Engineer: What surface does this minibinder cover on its target, the IrrE N-terminal-like domain-containing protein from Erysipelotrichaceae?

Target: MRIPNKVIINAVPYKVNVRCDLRMGPDYASEIFEADQEINIRDYSGKDTMKVSFLHECIHGMLYSLGYVKHDEKMIDGLAHQLYAFIKDNPEIFKGETKK

Starting binder: GKLKEIKELAKAFLKIFKKAFSKSKGDKISESTVEQALNVLATIISQKFGVPLEELKKTFKEVMAEEFKKNDDPFKILAKSISAIFKEVRKVNQ

The two are predicted to dock like this:
């Protein structure tokens, strides 16, 4: 799996930036600003951590697009980790994921 | 074609959900958490395969309402909700 420079979440395109300085500061591995259609991933995290962080923010974007004000962070974090592991182990099931 | 791929993705998501929440054994998994997880799956299926999102959301909302009356295991509710998607996908493809 590779981190794209753009992802479409429920018809809404998000710009995806891999950068050293996040808008929320150095304590975050990633961030999403849904109103700005922007996802930022910290570039000095480990490669697998960056990919999990990307999936984590995508799940936030999905919940936002569904109208959720409160997002279950424990569920999102667990799902992002397990989804990433599953994609790595089973790439053929997710053929075309990069079409987003 | 697409029905087979949707079935494979849905089965994979059930395994993913079980692994994601296995560390929460003994912890209560709320109805809101189950709903959010199912809606993430619905969004992915709708976007990848063109199935109407609102039909998927309606289907799992109906199943959840019935299953939570029975005070069932959250993982059983997830499994039954995912299975109900197969009926909805078949109906849309007709």

Analyst: It covers a largely hydrophobic helical face and neighbouring loops. Binder helix 1 lies along target Met75, Gly78, Leu79, Gln82 and Phe86. Helix 2 crosses target Met62, Leu63 and the loop from Tyr68 to Asp72, while helix 3 reaches target Leu66. All structures and changes in binding here are computed, not measured.

Engineer: What does alanine in place of binder Lys48 do?

Analyst: The lysine, in helix 2, grazes target Ile93 and Glu97. The mutant scores far below the starting design and cannot be reliably placed on the target. Side-chain length may matter, though such light contacts hardly explain the drop.

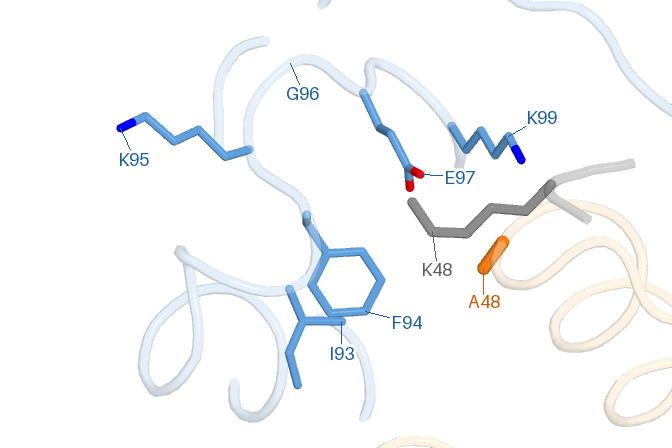
Alanine (orange) in place of Lys48 (gray), near target Ile93 and Glu97 (blue). The close-ups each come from a single predicted structure, whose polar contacts are dashed; the text goes by what most predictions agree on, which may be fewer bonds.

Engineer: And valine in place of Ala20?

Analyst: This helix 1 alanine rests on target Gly78. The mutant scores above the start and becomes the incumbent, the design that subsequent mutations build on. Valine also reaches target Leu79 and Gln82, probably filling space left by glycine's lack of a side chain.

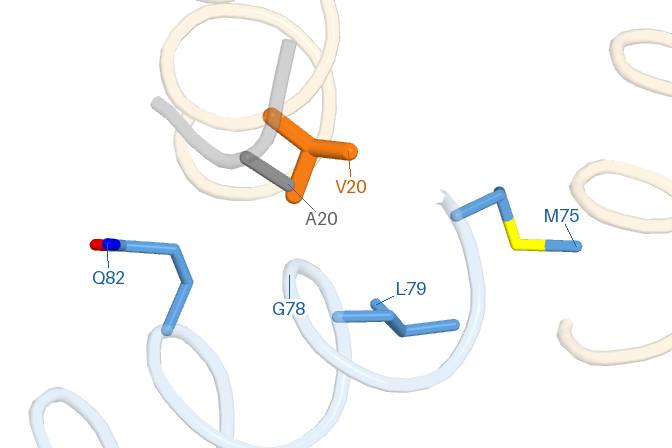
Valine in place of Ala20, with target Gly78, Leu79 and Gln82.

Engineer: What about tyrosine in place of Phe13, serine in place of Glu35 and isoleucine in place of Gln47?

Analyst: In the incumbent, Phe13 touches target Phe94, Glu35 hydrogen-bonds to target Tyr68, and Gln47 bonds to the target backbone at Ile8 and Asn10. The combination scores below it. Tyrosine meets target Leu79 and serine still bonds to Tyr68, but isoleucine's side chain cannot hydrogen-bond. Binder Phe17 and Val40 also lose Leu79, so the cause is unclear.

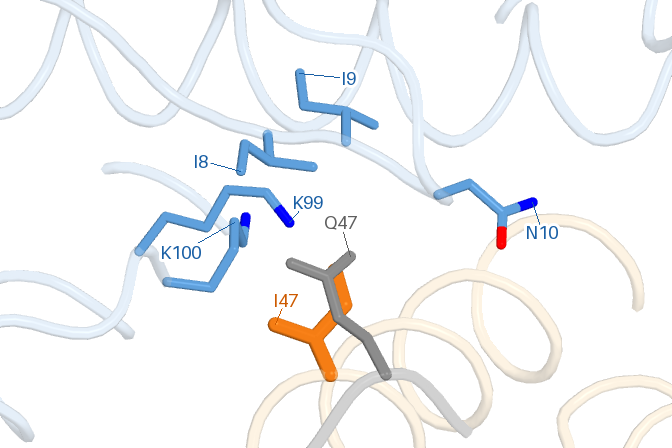
Isoleucine in place of Gln47, near target Ile8 and Asn10.

Engineer: Methionine in place of Lys48?

Analyst: Here the lysine brushes target Ile93 and Gly96. This mutant scores about level with the incumbent, which stays. Methionine packs against target Phe94 while some contacts elsewhere lapse. Given the alanine result, length seems more important than charge.

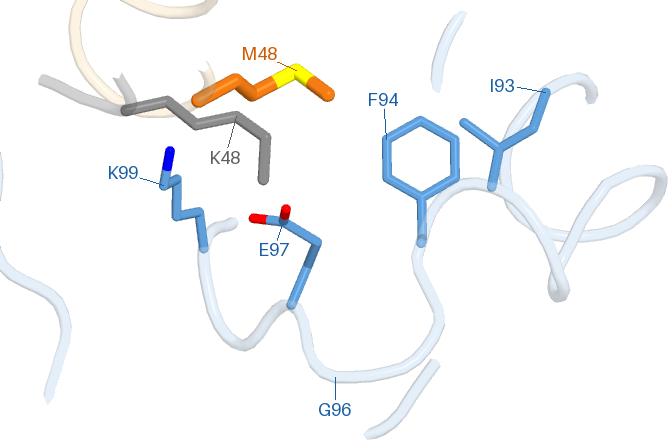
Methionine in place of Lys48, near target Ile93 and Phe94.

Engineer: How about asparagine in place of Lys15, with alanine in place of Glu35?

Analyst: Lys15, in helix 1, has no lasting target contact, whereas Glu35 bonds to and lies against target Tyr68. The pair scores below the incumbent. Asparagine finds no steady partner and alanine only skims Tyr68, so the lost hydrogen bond is a plausible cause, though not an isolated one.

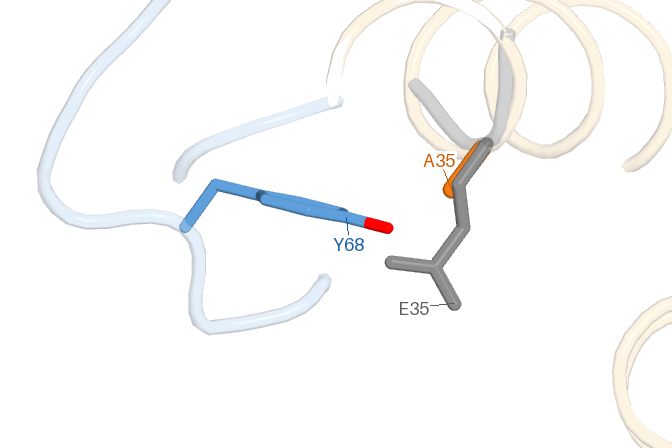
Alanine in place of Glu35, beside target Tyr68.

Engineer: Phenylalanine in place of Ala12, tyrosine in place of Lys19 and threonine in place of Gln36?

Analyst: Ala12 touches target Phe86, and Lys19 target Gln82. Gln36 lies against target Leu63 and Tyr68 and hydrogen-bonds to the backbone of Lys70 and Asp72. The mutant scores far below the incumbent, with no dependable bound arrangement. Threonine may be too short to reach that backbone, or the new rings may crowd helix 1.

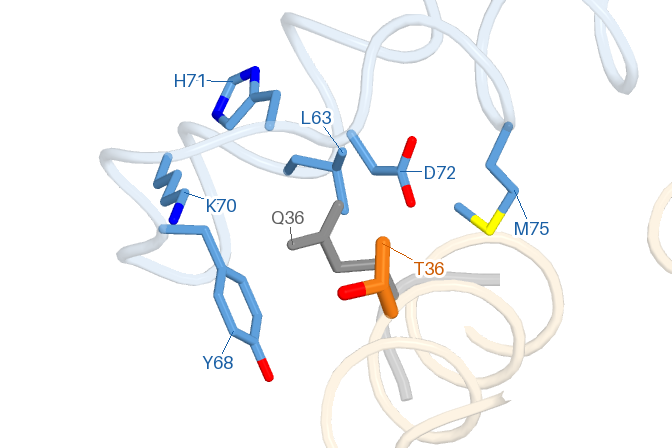
Threonine in place of Gln36, with target Tyr68, Lys70 and Asp72.

Engineer: Take asparagine in place of Glu35 and arginine in place of Gln36.

Analyst: Both original residues hydrogen-bond to the target's Tyr68 loop. This pair scores far below the incumbent, and its placement is uncertain. Arginine is longer and lacks glutamine's acceptor oxygen, so it may fit the loop poorly, but asparagine could contribute.

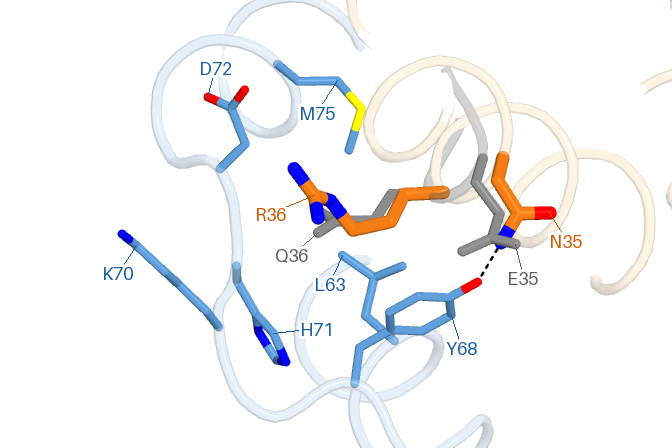
Arginine in place of Gln36 and asparagine in place of Glu35, near target Tyr68 and Asp72.

Engineer: Valine in place of Ala12?

Analyst: The alanine sits against target Phe86. The mutant roughly ties the incumbent and is not kept. Valine retains that contact while binder Ile16 loses it, perhaps cancelling any gain.

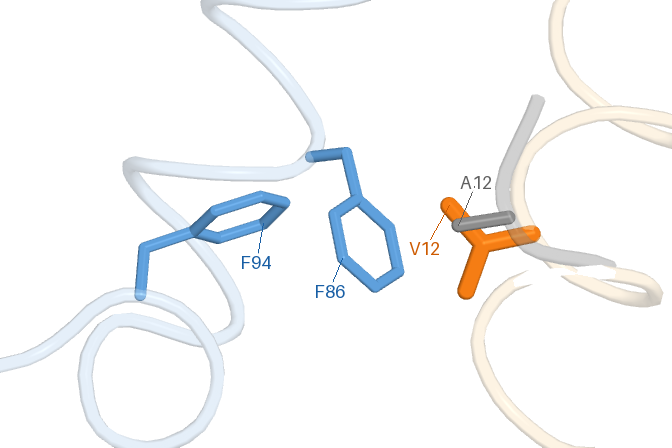
Valine in place of Ala12, with target Phe86 and Phe94.

Engineer: What happens with asparagine in place of Phe21?

Analyst: The ring, on helix 1, makes only glancing contact with target Met75. The mutant scores far below the incumbent. Asparagine has no stable target partner, and contacts shift along helix 1, suggesting that the ring helps seat this helix.

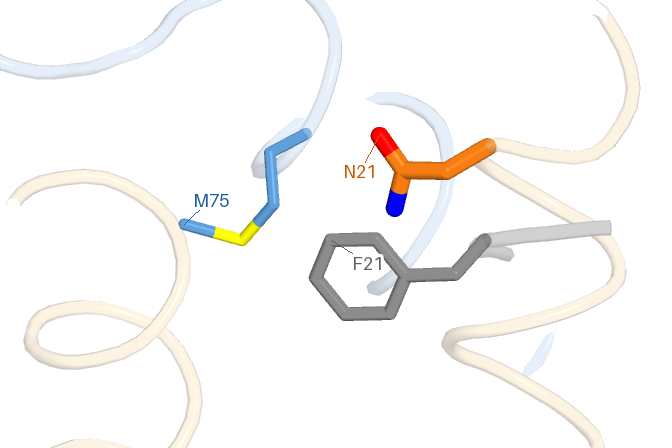
Asparagine in place of Phe21, near target Met75.

Engineer: Serine in place of Lys15?

Analyst: The lysine has no persistent partner on the target. The mutant scores about even, so the incumbent stands. Serine has no such partner either, which probably explains the tolerance.

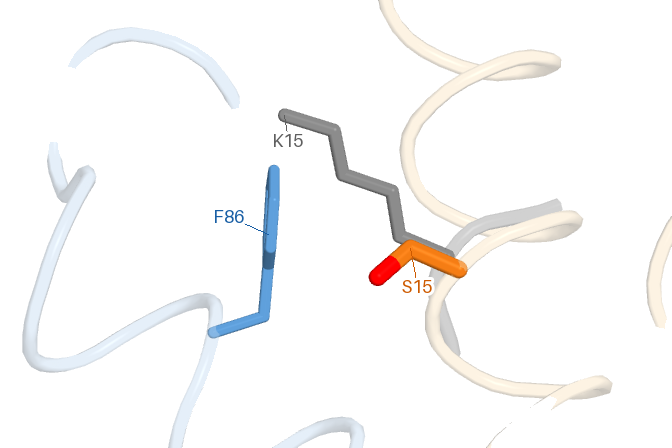
Serine in place of Lys15, with target Phe86.

Engineer: Consider leucine in place of Phe17, arginine in place of Asp27 and alanine in place of Gln36.

Analyst: Phe17 contacts target Leu79, Asp27 forms a salt bridge from a binder loop to target Lys74, and Gln36 holds the target's loop backbone. Together the mutations score far below the incumbent, leaving no trustworthy model of the complex. Reduced packing, repulsion from Lys74 and lost hydrogen bonds could each contribute.

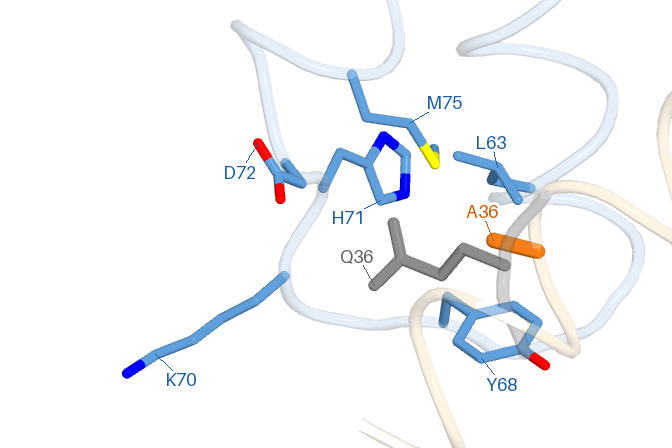
Alanine in place of Gln36, with target Leu63, Lys70 and Asp72.

Engineer: Tyrosine in place of Val20?

Analyst: Valine nestles among target Gly78, Leu79 and Gln82. Tyrosine scores far below it. The ring lies against target Lys74 and Met75 instead, apparently too large for the space over the glycine.

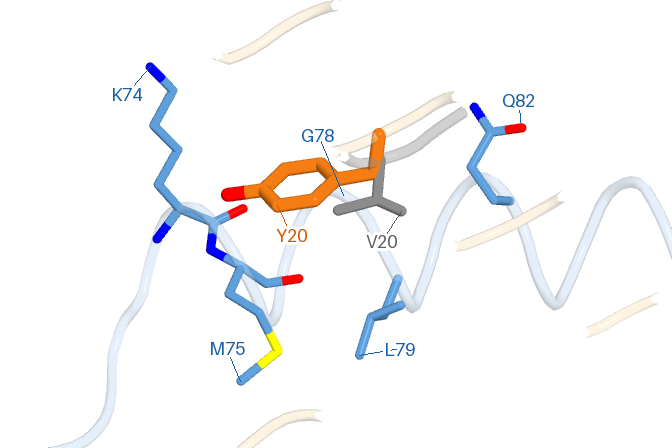
Tyrosine in place of Val20, with target Lys74, Met75 and Gly78.

Engineer: And methionine in place of Gln47?

Analyst: This helix 2 glutamine bonds to the backbone of target Ile8 and Asn10. The mutant scores about the same as the incumbent and is set aside. Methionine merely brushes target Ile8 and Glu97, so those bonds appear dispensable.

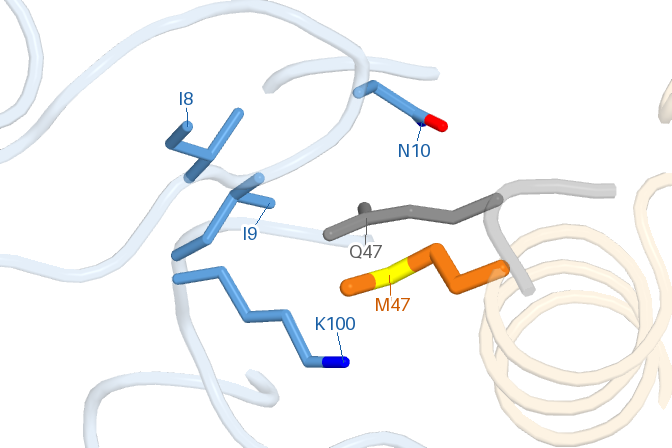
Methionine in place of Gln47, near target Ile8 and Asn10.

Engineer: Valine in place of Lys15, plus arginine in place of Ser24?

Analyst: Lys15 lacks a steady contact, and Ser24, late in helix 1, just reaches target Lys74. The pair scores above the incumbent and replaces it. Valine meets target Phe86, while arginine lies along Lys74 and forms a salt bridge with target Asp72. Either the packing or the charge pairing could be responsible.

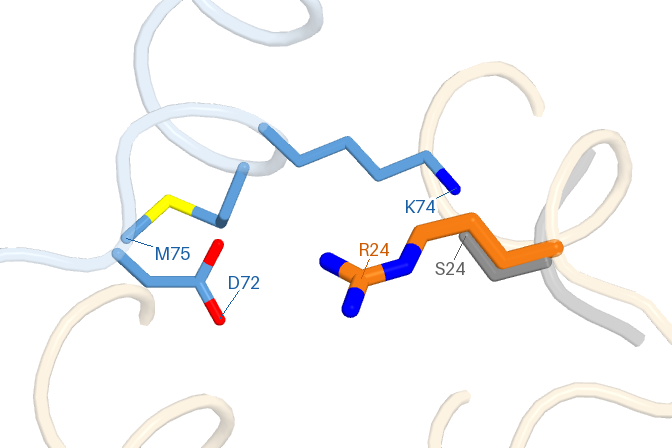
Arginine in place of Ser24, with target Asp72 and Lys74.

Engineer: What of arginine in place of Lys57?

Analyst: This helix 3 lysine leans on target Leu66. Scoring above the incumbent, the mutant takes over. Arginine touches the same leucine, so the local contact does not explain the gain. Shifts elsewhere, such as binder Phe13 meeting target Leu83, may help, although binder Val15 loses target Phe86.

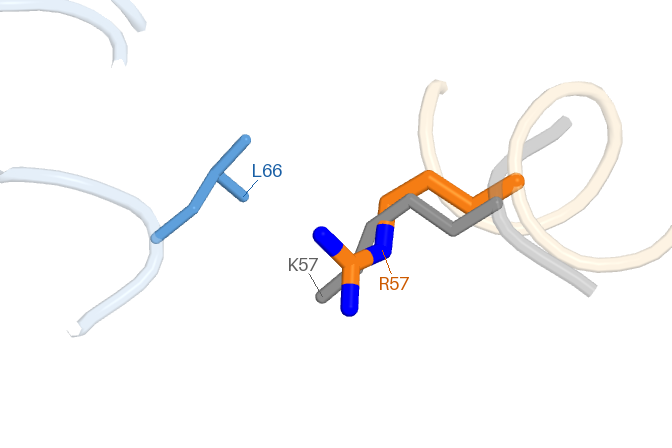
Arginine in place of Lys57, beside target Leu66.

Engineer: Valine in place of Leu9, glutamate in place of Ala12 and glutamine in place of Val20?

Analyst: Leu9 covers target Ile93 and Phe94, Ala12 meets target Phe86, and Val20 spans target Gly78, Leu79 and Gln82. This mutant scores below the incumbent. Val9 scarcely reaches Ile93, Glu12 puts a charge against Phe86, and Gln20 loses Gln82. Poorer hydrophobic packing is a likely shared cause.

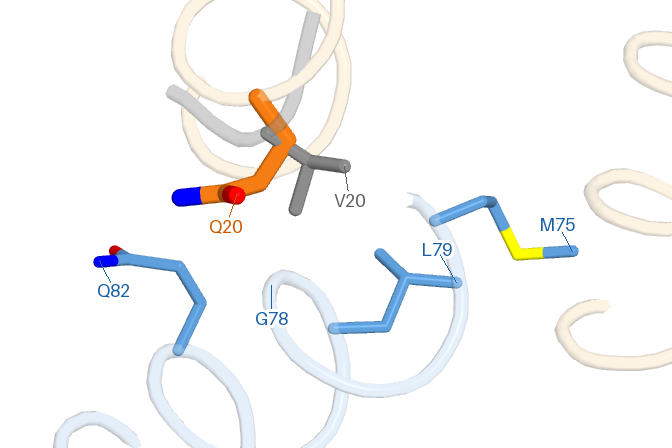
Glutamine in place of Val20, with target Gly78, Leu79 and Gln82.

Engineer: Methionine in place of Phe13, glutamate in place of Asp27 and isoleucine in place of Thr33?

Analyst: Phe13 now touches target Leu83, and Asp27 no longer has a steady partner. Thr33, in helix 2, bonds to target Asp72 and touches Met75. The trio scores above the incumbent and is kept. Methionine contacts target Leu83 and Phe86, glutamate forms a salt bridge with target Lys74, and isoleucine rests on Asp72 without the hydrogen bond. Methionine's flexibility or glutamate's longer reach may help, but no mutation is isolated.

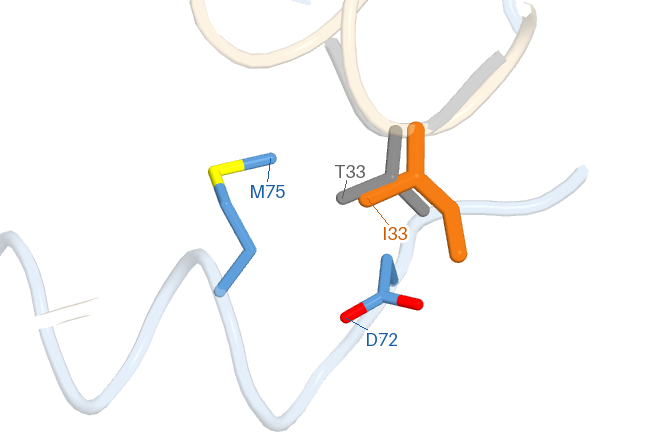
Isoleucine in place of Thr33, with target Asp72 and Met75.

Engineer: Which design is best overall?

Analyst: That one, which scores far above the start and has a confidently predicted interface. It carries Met13, Val15, Val20, Arg24, Glu27, Ile33 and Arg57.

Final binder: GKLKEIKELAKAMLVIFKKVFSKRKGEKISESIVEQALNVLATIISQKFGVPLEELRKTFKEVMAEEFKKNDDPFKILAKSISAIFKEVRKVNQ

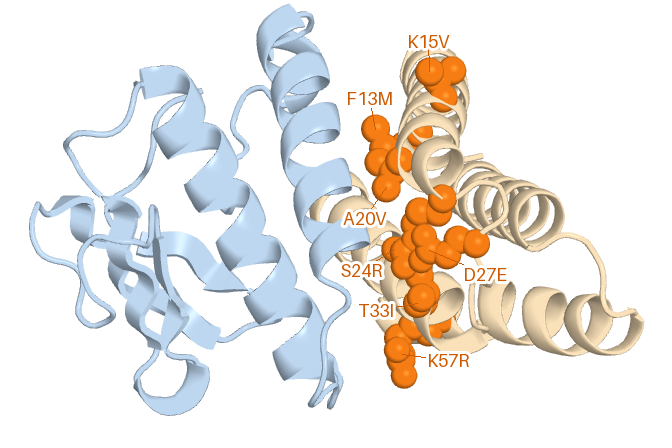
The final complex, with the target pale blue, the binder pale orange and side chains that differ from the start as orange spheres.

Engineer: So what does this target want from a binder?

Analyst: The predictions favor hydrophobic side chains at binder positions 9, 12, 13, 16 and 17 along the target's Leu79 to Phe86 stretch, with compact Val20 over target Gly78. They also favor keeping binder Phe21, a long side chain at 48 and arginine at 57.

At the polar edge, they favor binder Gln36 against the target's loop backbone, Glu35 by target Tyr68, Arg24 by target Asp72 and Glu27 by target Lys74, though that evidence comes from combined mutations. They argue against a bulky ring at binder position 20, asparagine at 21, alanine at 48 and, less certainly, replacing Gln36.